# Antibody Fv variants against an HMA domain-containing protein

The target was an HMA domain-containing protein from Pentapetalae: MKQVIVFKVQMACGKSRVKARTVVAKACGVNSLALQGDDRIVVSGDGIDAAHLTYCLRKKVGHTDIISIMLMHQ

The starting Fv, with heavy (HC) and light (LC) chains each numbered sequentially: VH: QVQLVQSGAEVKKPGSSVKVSCKASGYISDAEIYSWVRQAPGQGLEWIGGILLVFNLVNYNAKFQGRVTITVDKSTTTAYMELSSLRSEDTAVYFCARSDISKYYFGMDVWGQGTTVTVSS VL: DIQMTQSPSSLSASVGDRVTITCKASQSVSIFLAWYQQKPGKAPKFLIYAASSLGSGVPDRFSGSGSGTDFTLTISSLQPEDFATYFCQQYLYSPFTFGQGTKLEIK

A model of the two together, with the target as the first chain:
Amino acid sequence: MKQVIVFKVQMACGKSRVKARTVVAKACGVNSLALQGDDRIVVSGDGIDAAHLTYCLRKKVGHTDIISIMLMHQ
Amino acid sequence: QVQLVQSGAEVKKPGSSVKVSCKASGYISDAEIYSWVRQAPGQGLEWIGGILLVFNLVNYNAKFQGRVTITVDKSTTTAYMELSSLRSEDTAVYFCARSDISKYYFGMDVWGQGTTVTVSS
Amino acid sequence: DIQMTQSPSSLSASVGDRVTITCKASQSVSIFLAWYQQKPGKAPKFLIYAASSLGSGVPDRFSGSGSGTDFTLTISSLQPEDFATYFCQQYLYSPFTFGQGTKLEIK
């Protein structure tokens, strides 16, 4: 199922923003990502494990919550 | 701040198509979603679909899949919804609406005035 | 599709009354629930997102609560401009369905 996920991520500095991009880009199922504003990451893909990606962002970057998931048929 | 102005009312015959425009008064940013919602006379609201600009990603209600096309022309700051193979049950007011994912919420916080589409033989 | 069911379908109230409108989802939508106000002949107006967060410029007499399947919109002291139809909408699972509406009329 195709997904759009919006994460709120505590990314205080440029290093943490780079790290966040890296974590998301390596995740299985991710097709696209974009940083929006200071603390948003928008991710699109198919078959993304949102819970696992949240865990990775929390571990490697900072406090992370999912603020929206949109589930779509292609 | 942003205002959405829609094209005028349309009267259509069954089997034809309609294309409704929705012009944004200001800048369109990639952080925006443009959605289309309709309301048949005396009825509730029905979500048709939307486009997430940052990925140019279109999401349709399966009910309309194959009959609807949603696009945005960034150069004219105008969103479009085209609905084909019109039937009498497509008679409704069609609204465009915007969401801004950069502002901490995904509600449709700006709405166009609506476009009445009447399908009659 | 997730069915959103509002209660009541219509309601009569007086200015100053406390009004409660409920919205039930056929399956969990977490907090991904919005509320809208619509007056006759007008587009809907955004009130609440994420179940309980007020939109910009929305009077604080409006409040929302709930998560999962059960949601509530409350108007703490009804004003003349609040007579309208209210809709909930889930935005977790496409299609992003609306409730059937609750018409709030002057008594």
């Amino acid at each position: 199922m195709k997904q759009v996920i919006v994460f709120k991520v505590q990314m205080a500095c440029g290093k943490s923003r780079v790290k966040a991009r890296t974590v998301v880009a390596k995740a299985c199922g991710v097709n696209s990502l974009a940083l929006q504003g200071d603390d948003r990451i928008v991710v699109s893909g198919d078959g993304i494990d949102a819970a696992h990606l949240t865990y990775c962002l929390r571990k490697k970057v900072g406090h992370t919550d999912i603020i929206s998931i949109m589930l779509m048929h292609q | 701040q942003v205002q959405l102005v829609q094209s005028g009312a349309e009267v259509k015959k069954p089997g034809s198509s309609v294309k409704v425009s929705c012009k944004a008064s200001g800048y369109i940013s990639d952080a925006e979603i443009y959605s289309w919602v309709r309301q048949a006379p005396g009825q509730g609201l029905e979500w048709i679909g939307g486009i997430l600009l940052v990925f140019n990603l279109v999401n349709y209600n399966a009910k309309f899949q194959g009959r609807v096309t949603i696009t945005v022309d960034k150069s004219t700051t105008t969103a479009y919804m085209e609905l084909s193979s019109l039937r009498s049950e497509d008679t409704a007011v069609y609204f465009c609406a915007r969401s801004d994912i950069s502002k901490y919420y995904f509600g449709m916080d700006v709405w166009g005035q609506g476009t009445t589409v009447t399908v009659s033989s | 599709d997730i069915q959103m069911t509002q209660s009541p379908s219509s309601l009569s109230a007086s200015v100053g009354d406390r009004v409660t409108i409920t919205c039930k989802a056929s399956q969990s939508v977490s907090i991904f629930l919005a509320w809208y106000q619509q007056k006759p002949g007008k587009a809907p107006k955004f009130l609440i997102y994420a179940a309980s967060s007020l939109g910009s410029g929305v009077p604080d007499r409006f409040s929302g609560s709930g998560s999962g399947t059960d949601f509530t919109l409350t108007i703490s002291s009804l004003q003349p401009e609040d007579f309208a139809t209210y809709f909930c909408q889930q935005y977790l699972y496409s299609p992003f369905t609306f409730g059937q509406g609750t018409k709030l009329e002057i008594k």

All structures and changes in binding described here were predicted by computer, and none was measured in an experiment.

## Round 1: HC Ser102 to Leu and LC Phe32 to Tyr

Changing HC Ser102 to Leu and LC Phe32 to Tyr was strongly favored by the calculation over the starting design. In CDR-H3, the serine had made no lasting contact, whereas leucine lay against target Gln36 and Arg40, with a backbone hydrogen bond to the latter. In CDR-L1, either ring rested on target Ser68. The new contacts pointed to the leucine, although this round could not separate the edits. Both were carried forward in the incumbent, the best design so far.

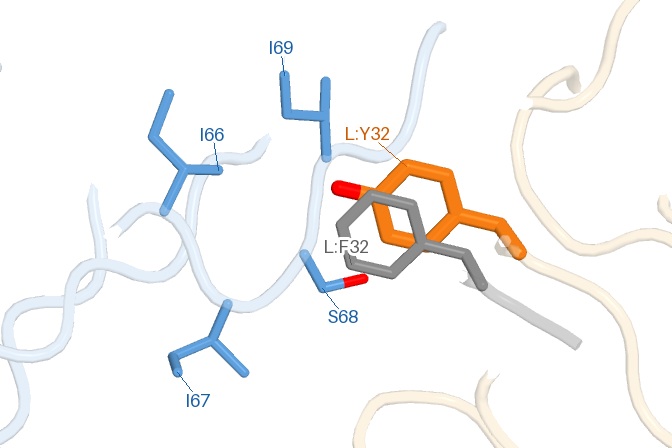
LC Phe32 to Tyr beside target Ile66 through Ile69, with the old side chain in gray, the new one in orange and target residues in blue. The close-ups each come from a single predicted structure, whose polar contacts are dashed; a bond that most other predictions lack is treated as absent in the text.

## Round 2: LC Tyr32 to Phe and LC Phe96 to Met

The calculation was indifferent to LC Tyr32 to Phe combined with LC Phe96 to Met, and the incumbent stayed. LC Phe32 met target Ile69 as well as Ser68. In CDR-L3, methionine took over the ring's contact with target Met70, suggesting that a flexible hydrophobic side chain could serve there, at least in this pairing.

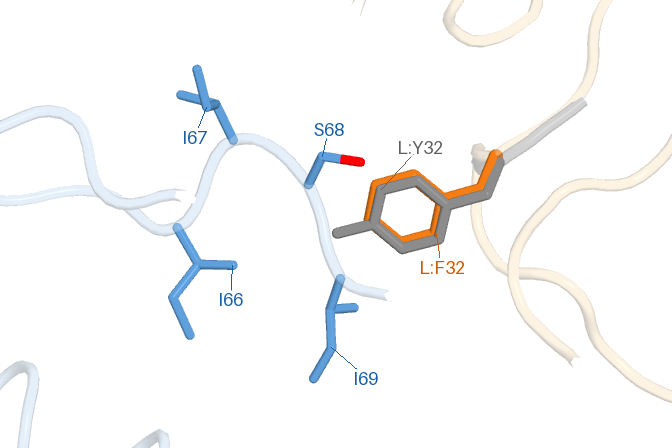
LC Tyr32 to Phe, with target Ile66, Ile67, Ser68 and Ile69.

## Round 3: LC Ser94 to Tyr

LC Ser94 to Tyr was strongly disfavored relative to the incumbent. This CDR-L3 serine had touched target Met72 and formed a hydrogen bond with target Leu71, backbone to backbone. Tyrosine kept those interactions and also reached target Met70, so no lost contact explained the result. One possibility was that a bulky ring fitted poorly where the backbones ran so close together.

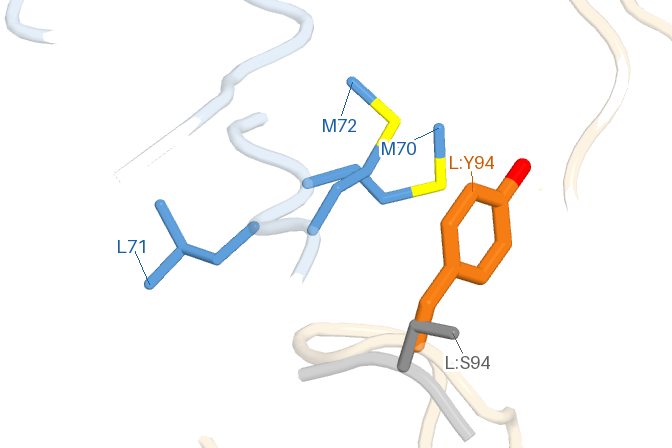
LC Ser94 to Tyr next to target Met70, Leu71 and Met72.

## Round 4: LC Tyr32 to Arg

The calculation disfavored LC Tyr32 to Arg. Where the ring had rested against target Ser68, arginine only grazed the target strand from Ile66 to Ile69. The backbone hydrogen bond between HC Leu102 and target Arg40 also disappeared. A flexible, charged side chain probably suited this uncharged stretch less well than a flat aromatic face did.

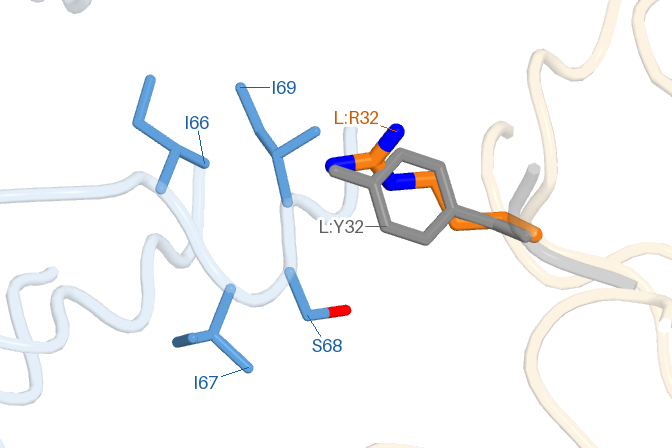
LC Tyr32 to Arg alongside target Ile66 through Ile69.

## Round 5: HC Leu52 to Ile and LC Tyr91 to His

Together, HC Leu52 to Ile and LC Tyr91 to His came out about level with the incumbent and were not kept. Isoleucine preserved the CDR-H2 contact with target Val4. In CDR-L3, histidine made a backbone hydrogen bond to target Ser68, where tyrosine had only brushed target Ile69.

Elsewhere, HC Val54 reached target Val42 and HC Asn59 reached target Met70. HC Ile101 left target Val6 and Val42, and it replaced HC Leu102 in the backbone hydrogen bond to target Arg40. These gains and losses may have offset one another.

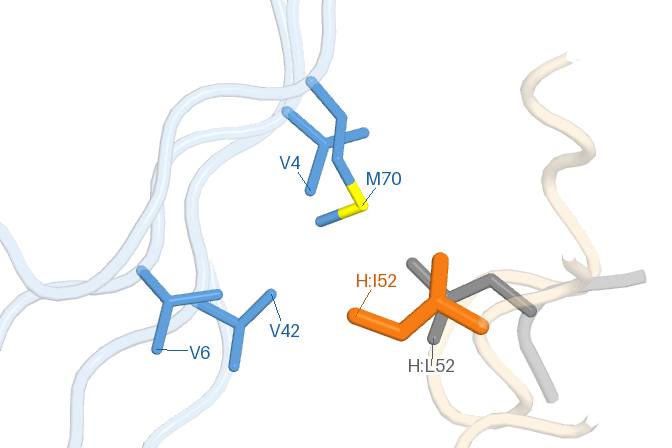
HC Leu52 to Ile, with target Val4, Val6, Val42 and Met70.

## Round 6: HC Leu102 to Ser

Returning HC Leu102 to Ser was disfavored by the calculation. Serine made only glancing contact with target Arg40, giving up the backbone hydrogen bond and the packing against target Gln36 and Arg40. This single edit showed that the leucine contributed in its own right, plausibly by covering the carbon-rich stems of those long polar side chains.

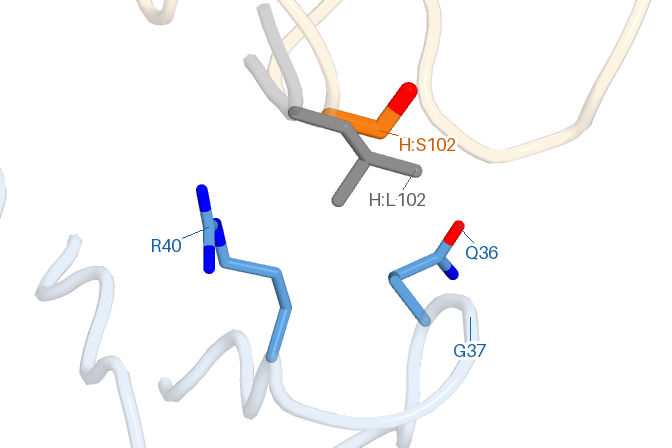
HC Leu102 to Ser near target Gln36, Gly37 and Arg40.

## Round 7: HC Asp30 to Gln

HC Asp30 to Gln made no appreciable difference to the calculation, so aspartate remained. Both side chains at this CDR-H1 position merely skimmed target Gln36. Removing the charge and lengthening the side chain apparently mattered little at the rim of the interface.

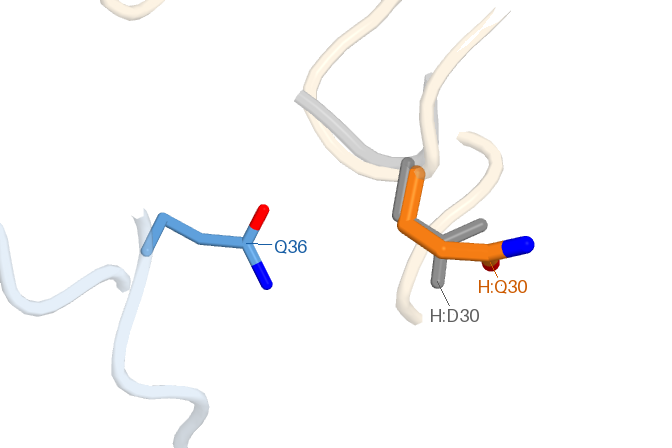
HC Asp30 to Gln beside target Gln36.

## Round 8: HC Asp30 to Ser and HC Tyr105 to Leu

The pairing of HC Asp30 to Ser with HC Tyr105 to Leu was neither favored nor disfavored, leaving the incumbent in place. Serine turned a marginal contact with target Gln36 into a hydrogen bond. In CDR-H3, leucine lay against target Ile67 and Ser68 as tyrosine had, while HC Leu102 lost its backbone hydrogen bond to target Arg40. The exchange may simply have been an even one.

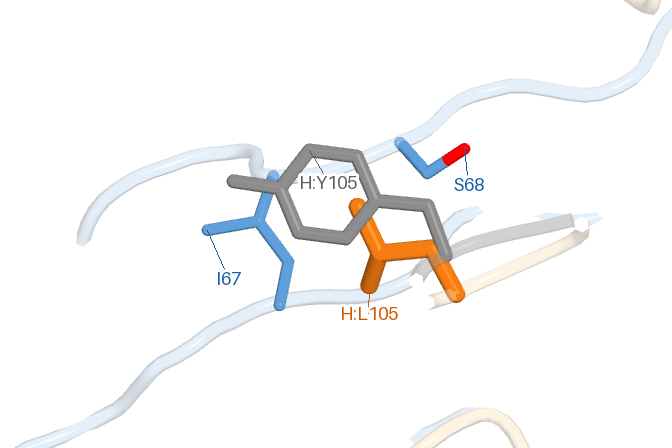
HC Tyr105 to Leu, with target Ile67 and Ser68.

## Round 9: LC Tyr91 to Ser

Shortening LC Tyr91 to Ser was disfavored. Neither residue made much direct contact: tyrosine brushed target Ile69, and serine brushed target Ile69 and Met70. Around them, HC Tyr105 came away from target Ile67 and Ser68, and HC Leu102 lost its hydrogen bond to target Arg40.

In return, HC Ile33 met target Met70, HC Phe106 met target Ile69, and LC Tyr32 hydrogen-bonded to the backbone of that same target isoleucine. The scattered changes suggested that LC Tyr91 acted indirectly, by supporting neighboring loops.

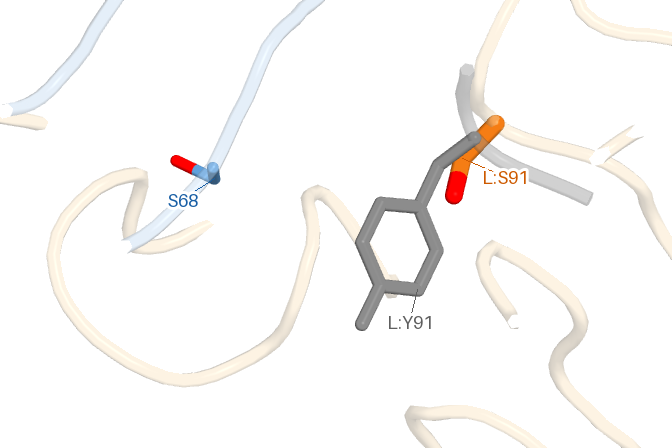
LC Tyr91 to Ser, shown with target Ser68.

## Round 10: HC Phe55 to Tyr

The calculation strongly disfavored HC Phe55 to Tyr. This CDR-H2 phenylalanine had covered a broad patch of target strands, Ser32 to Ala34 and Val42 to Ser44. Tyrosine hydrogen-bonded to the target backbone at Ala34 and Val42 but lost the packing against target Leu33, Ala34 and Val43. Accommodating the hydroxyl probably displaced the ring.

Farther off, HC Ile101 left target Val42, HC Tyr105 left target Ser68, and HC Leu102 lost its bond to target Arg40. LC Tyr32 gained contact with target Ile67, and new hydrogen bonds joined LC Tyr32 and LC Ser94 to the target backbone at Ile66 and Leu71, respectively, without making up the deficit.

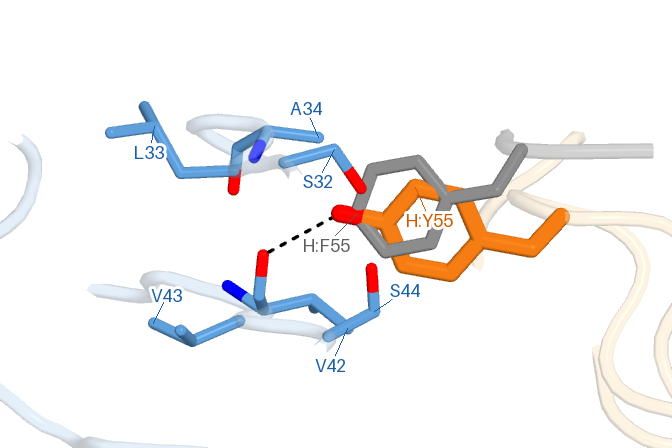
HC Phe55 to Tyr against target Ser32 through Ala34 and Val42 through Ser44.

## Round 11: LC Tyr32 to Phe and LC Gly55 to Ala

Combining LC Tyr32 to Phe with LC Gly55 to Ala was disfavored by the calculation. The contacts offered no explanation, since the ring stayed on target Ser68 and LC position 55, in CDR-L2, had no consistent target partner before or after. LC Phe32 had been tolerated in round 2, which cast some suspicion on the alanine, but neither edit was tested alone.

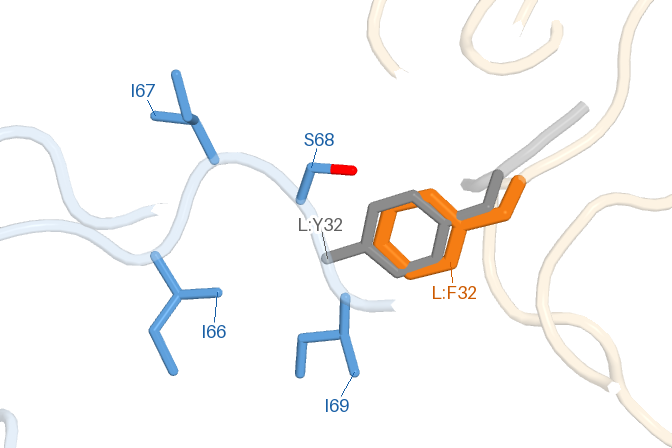
LC Tyr32 to Phe next to target Ile66 through Ile69.

## Round 12: HC Tyr105 to Gly

HC Tyr105 to Gly was favored by the calculation and entered the incumbent. Tyrosine had leaned on target Ile67 and Ser68, which glycine scarcely reached, but the adjacent HC Phe106 gained contact with target Ile69. Less bulk or greater backbone freedom may have let CDR-H3 settle more comfortably. That reading also fitted round 8, where a variant with the still bulky leucine brought no gain.

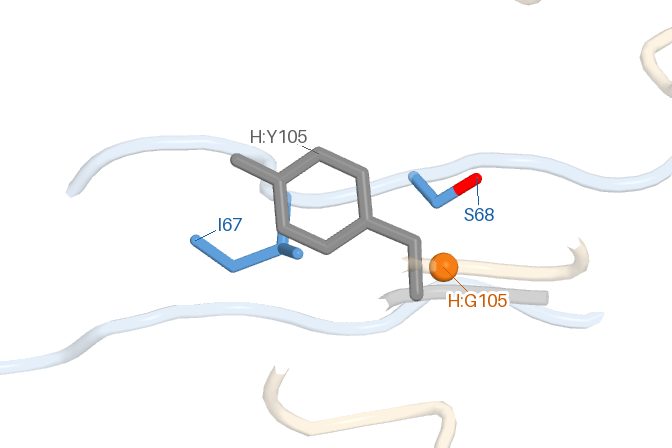
HC Tyr105 to Gly beside target Ile67 and Ser68.

## Round 13: LC Tyr32 to Arg

Made on the incumbent that now carried HC Gly105, LC Tyr32 to Arg was strongly disfavored. The ring's contact with target Ser68 again gave way to faint ones, here along target Ile67 to Ile69. The penalty exceeded that of round 4, perhaps because LC Tyr32 mattered more once HC Tyr105 no longer covered the same strand.

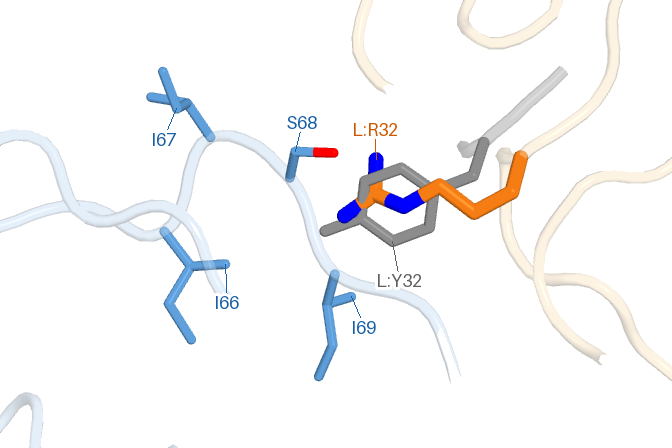
LC Tyr32 to Arg, with target Ile66, Ile67, Ser68 and Ile69.

## Round 14: HC Phe55 to His

HC Phe55 to His was disfavored by a wide margin. Histidine retained contact with target Ser32 and Val42 to Ser44, adding a hydrogen bond to target Ser44, but it no longer reached target Leu33 or Ala34. As with tyrosine, a new polar interaction seemed a poor substitute for full coverage by a nonpolar ring.

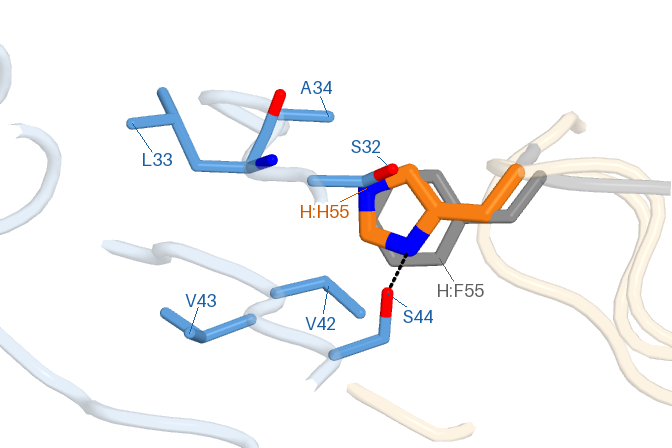
HC Phe55 to His over target Ser32 through Ala34 and Val42 through Ser44.

## Round 15: HC Phe55 to Asn and LC Tyr32 to Gln

The calculation heavily disfavored HC Phe55 to Asn together with LC Tyr32 to Gln. It could not place this Fv reliably on the target, so the new contacts could not be interpreted. Polar amides had replaced both the ring over the target Val42 patch and the ring on target Ser68. The outcome agreed with the earlier sensitivity of both positions, though it could not be assigned to either.

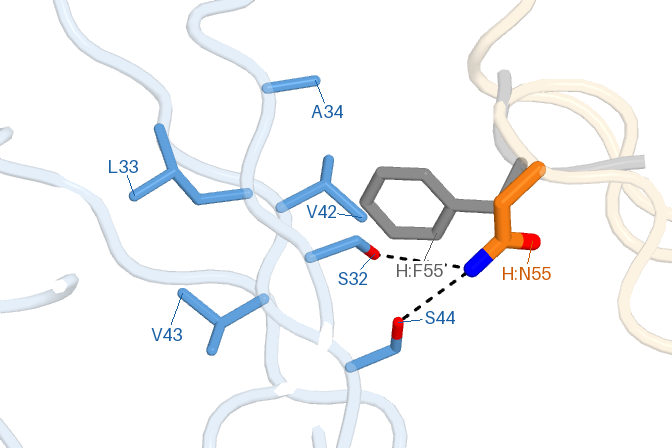
HC Phe55 to Asn, shown with target Ser32 through Ala34 and Val42 through Ser44.

## Round 16: HC Ile33 to Tyr

The calculation favored HC Ile33 to Tyr, and this variant became the incumbent. Isoleucine at this CDR-H1 position had made no stable target contact, whereas tyrosine reached target Met70. Aromatic rings often pair well with methionine's polarizable sulfur, which may have accounted for the gain. HC Phe106 meanwhile lost its contact with target Ile69, so that contact appeared dispensable.

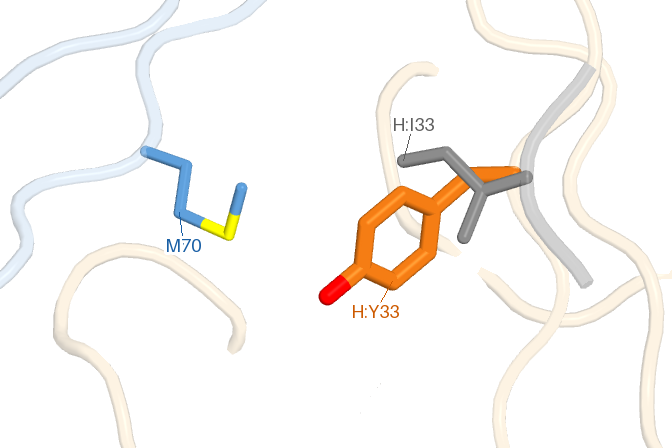
HC Ile33 to Tyr next to target Met70.

## Round 17: LC Leu92 to Thr

LC Leu92 to Thr left the calculation essentially unchanged and was not adopted. Threonine gave up the leucine's packing against target Ile69 and Leu71 but preserved the main-chain hydrogen bond with target Leu71. At this CDR-L3 position, the backbone pairing seemed to count for more than the side chain.

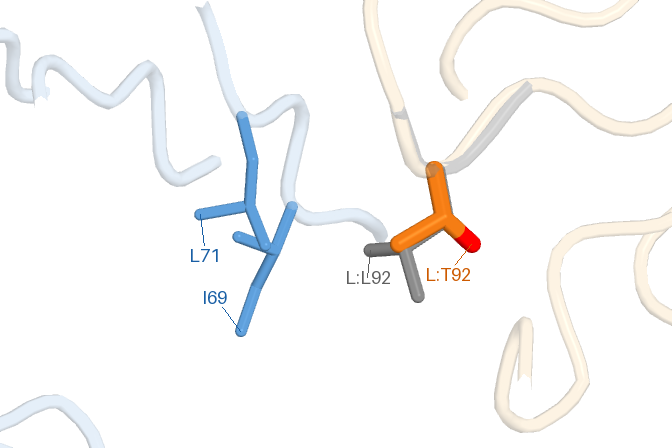
LC Leu92 to Thr beside target Ile69 and Leu71.

## The final design and what the predictions favored

The best design overall came from round 16 and was strongly favored over the start, with a confidently predicted interface. It carried HC Ile33 to Tyr, HC Ser102 to Leu, HC Tyr105 to Gly and LC Phe32 to Tyr.

The final Fv: VH: QVQLVQSGAEVKKPGSSVKVSCKASGYISDAEYYSWVRQAPGQGLEWIGGILLVFNLVNYNAKFQGRVTITVDKSTTTAYMELSSLRSEDTAVYFCARSDILKYGFGMDVWGQGTTVTVSS VL: DIQMTQSPSSLSASVGDRVTITCKASQSVSIYLAWYQQKPGKAPKFLIYAASSLGSGVPDRFSGSGSGTDFTLTISSLQPEDFATYFCQQYLYSPFTFGQGTKLEIK

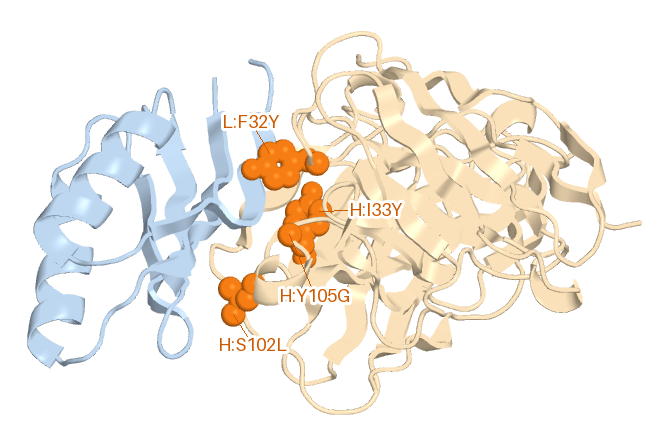
The whole final complex, with the target in pale blue, the binder in pale orange and side chains that differ from the start as orange spheres.

The predictions favored a largely hydrophobic binding surface laid across the target's strands. HC Phe55 covered the patch around target Ala34 and Val42, with HC Leu52 on target Val4 and HC Ile101 on target Val6 and Val42. Leucine was preferred to serine at HC position 102, against target Gln36 and Arg40. Aromatic side chains from HC Tyr33, HC Phe106 and LC Phe96 gathered around target Met70, while HC Leu57 and HC Asn59 met target Met72.

Along the target strand from Ile66 to Met72, the predictions favored an aromatic ring at LC position 32 and glycine over tyrosine at HC position 105. LC positions 92 and 94 paired their backbones with target Leu71, the former accepting leucine or threonine and the latter faring far better with a small serine than with tyrosine. HC position 30 tolerated the polar replacements tried.

The changes to avoid, on these predictions, were more polar side chains at HC position 55, arginine at LC position 32, a bulky ring at LC position 94 and serine in place of LC Tyr91. Added hydrogen bonds did not compensate when the nonpolar packing of HC Phe55 was disturbed.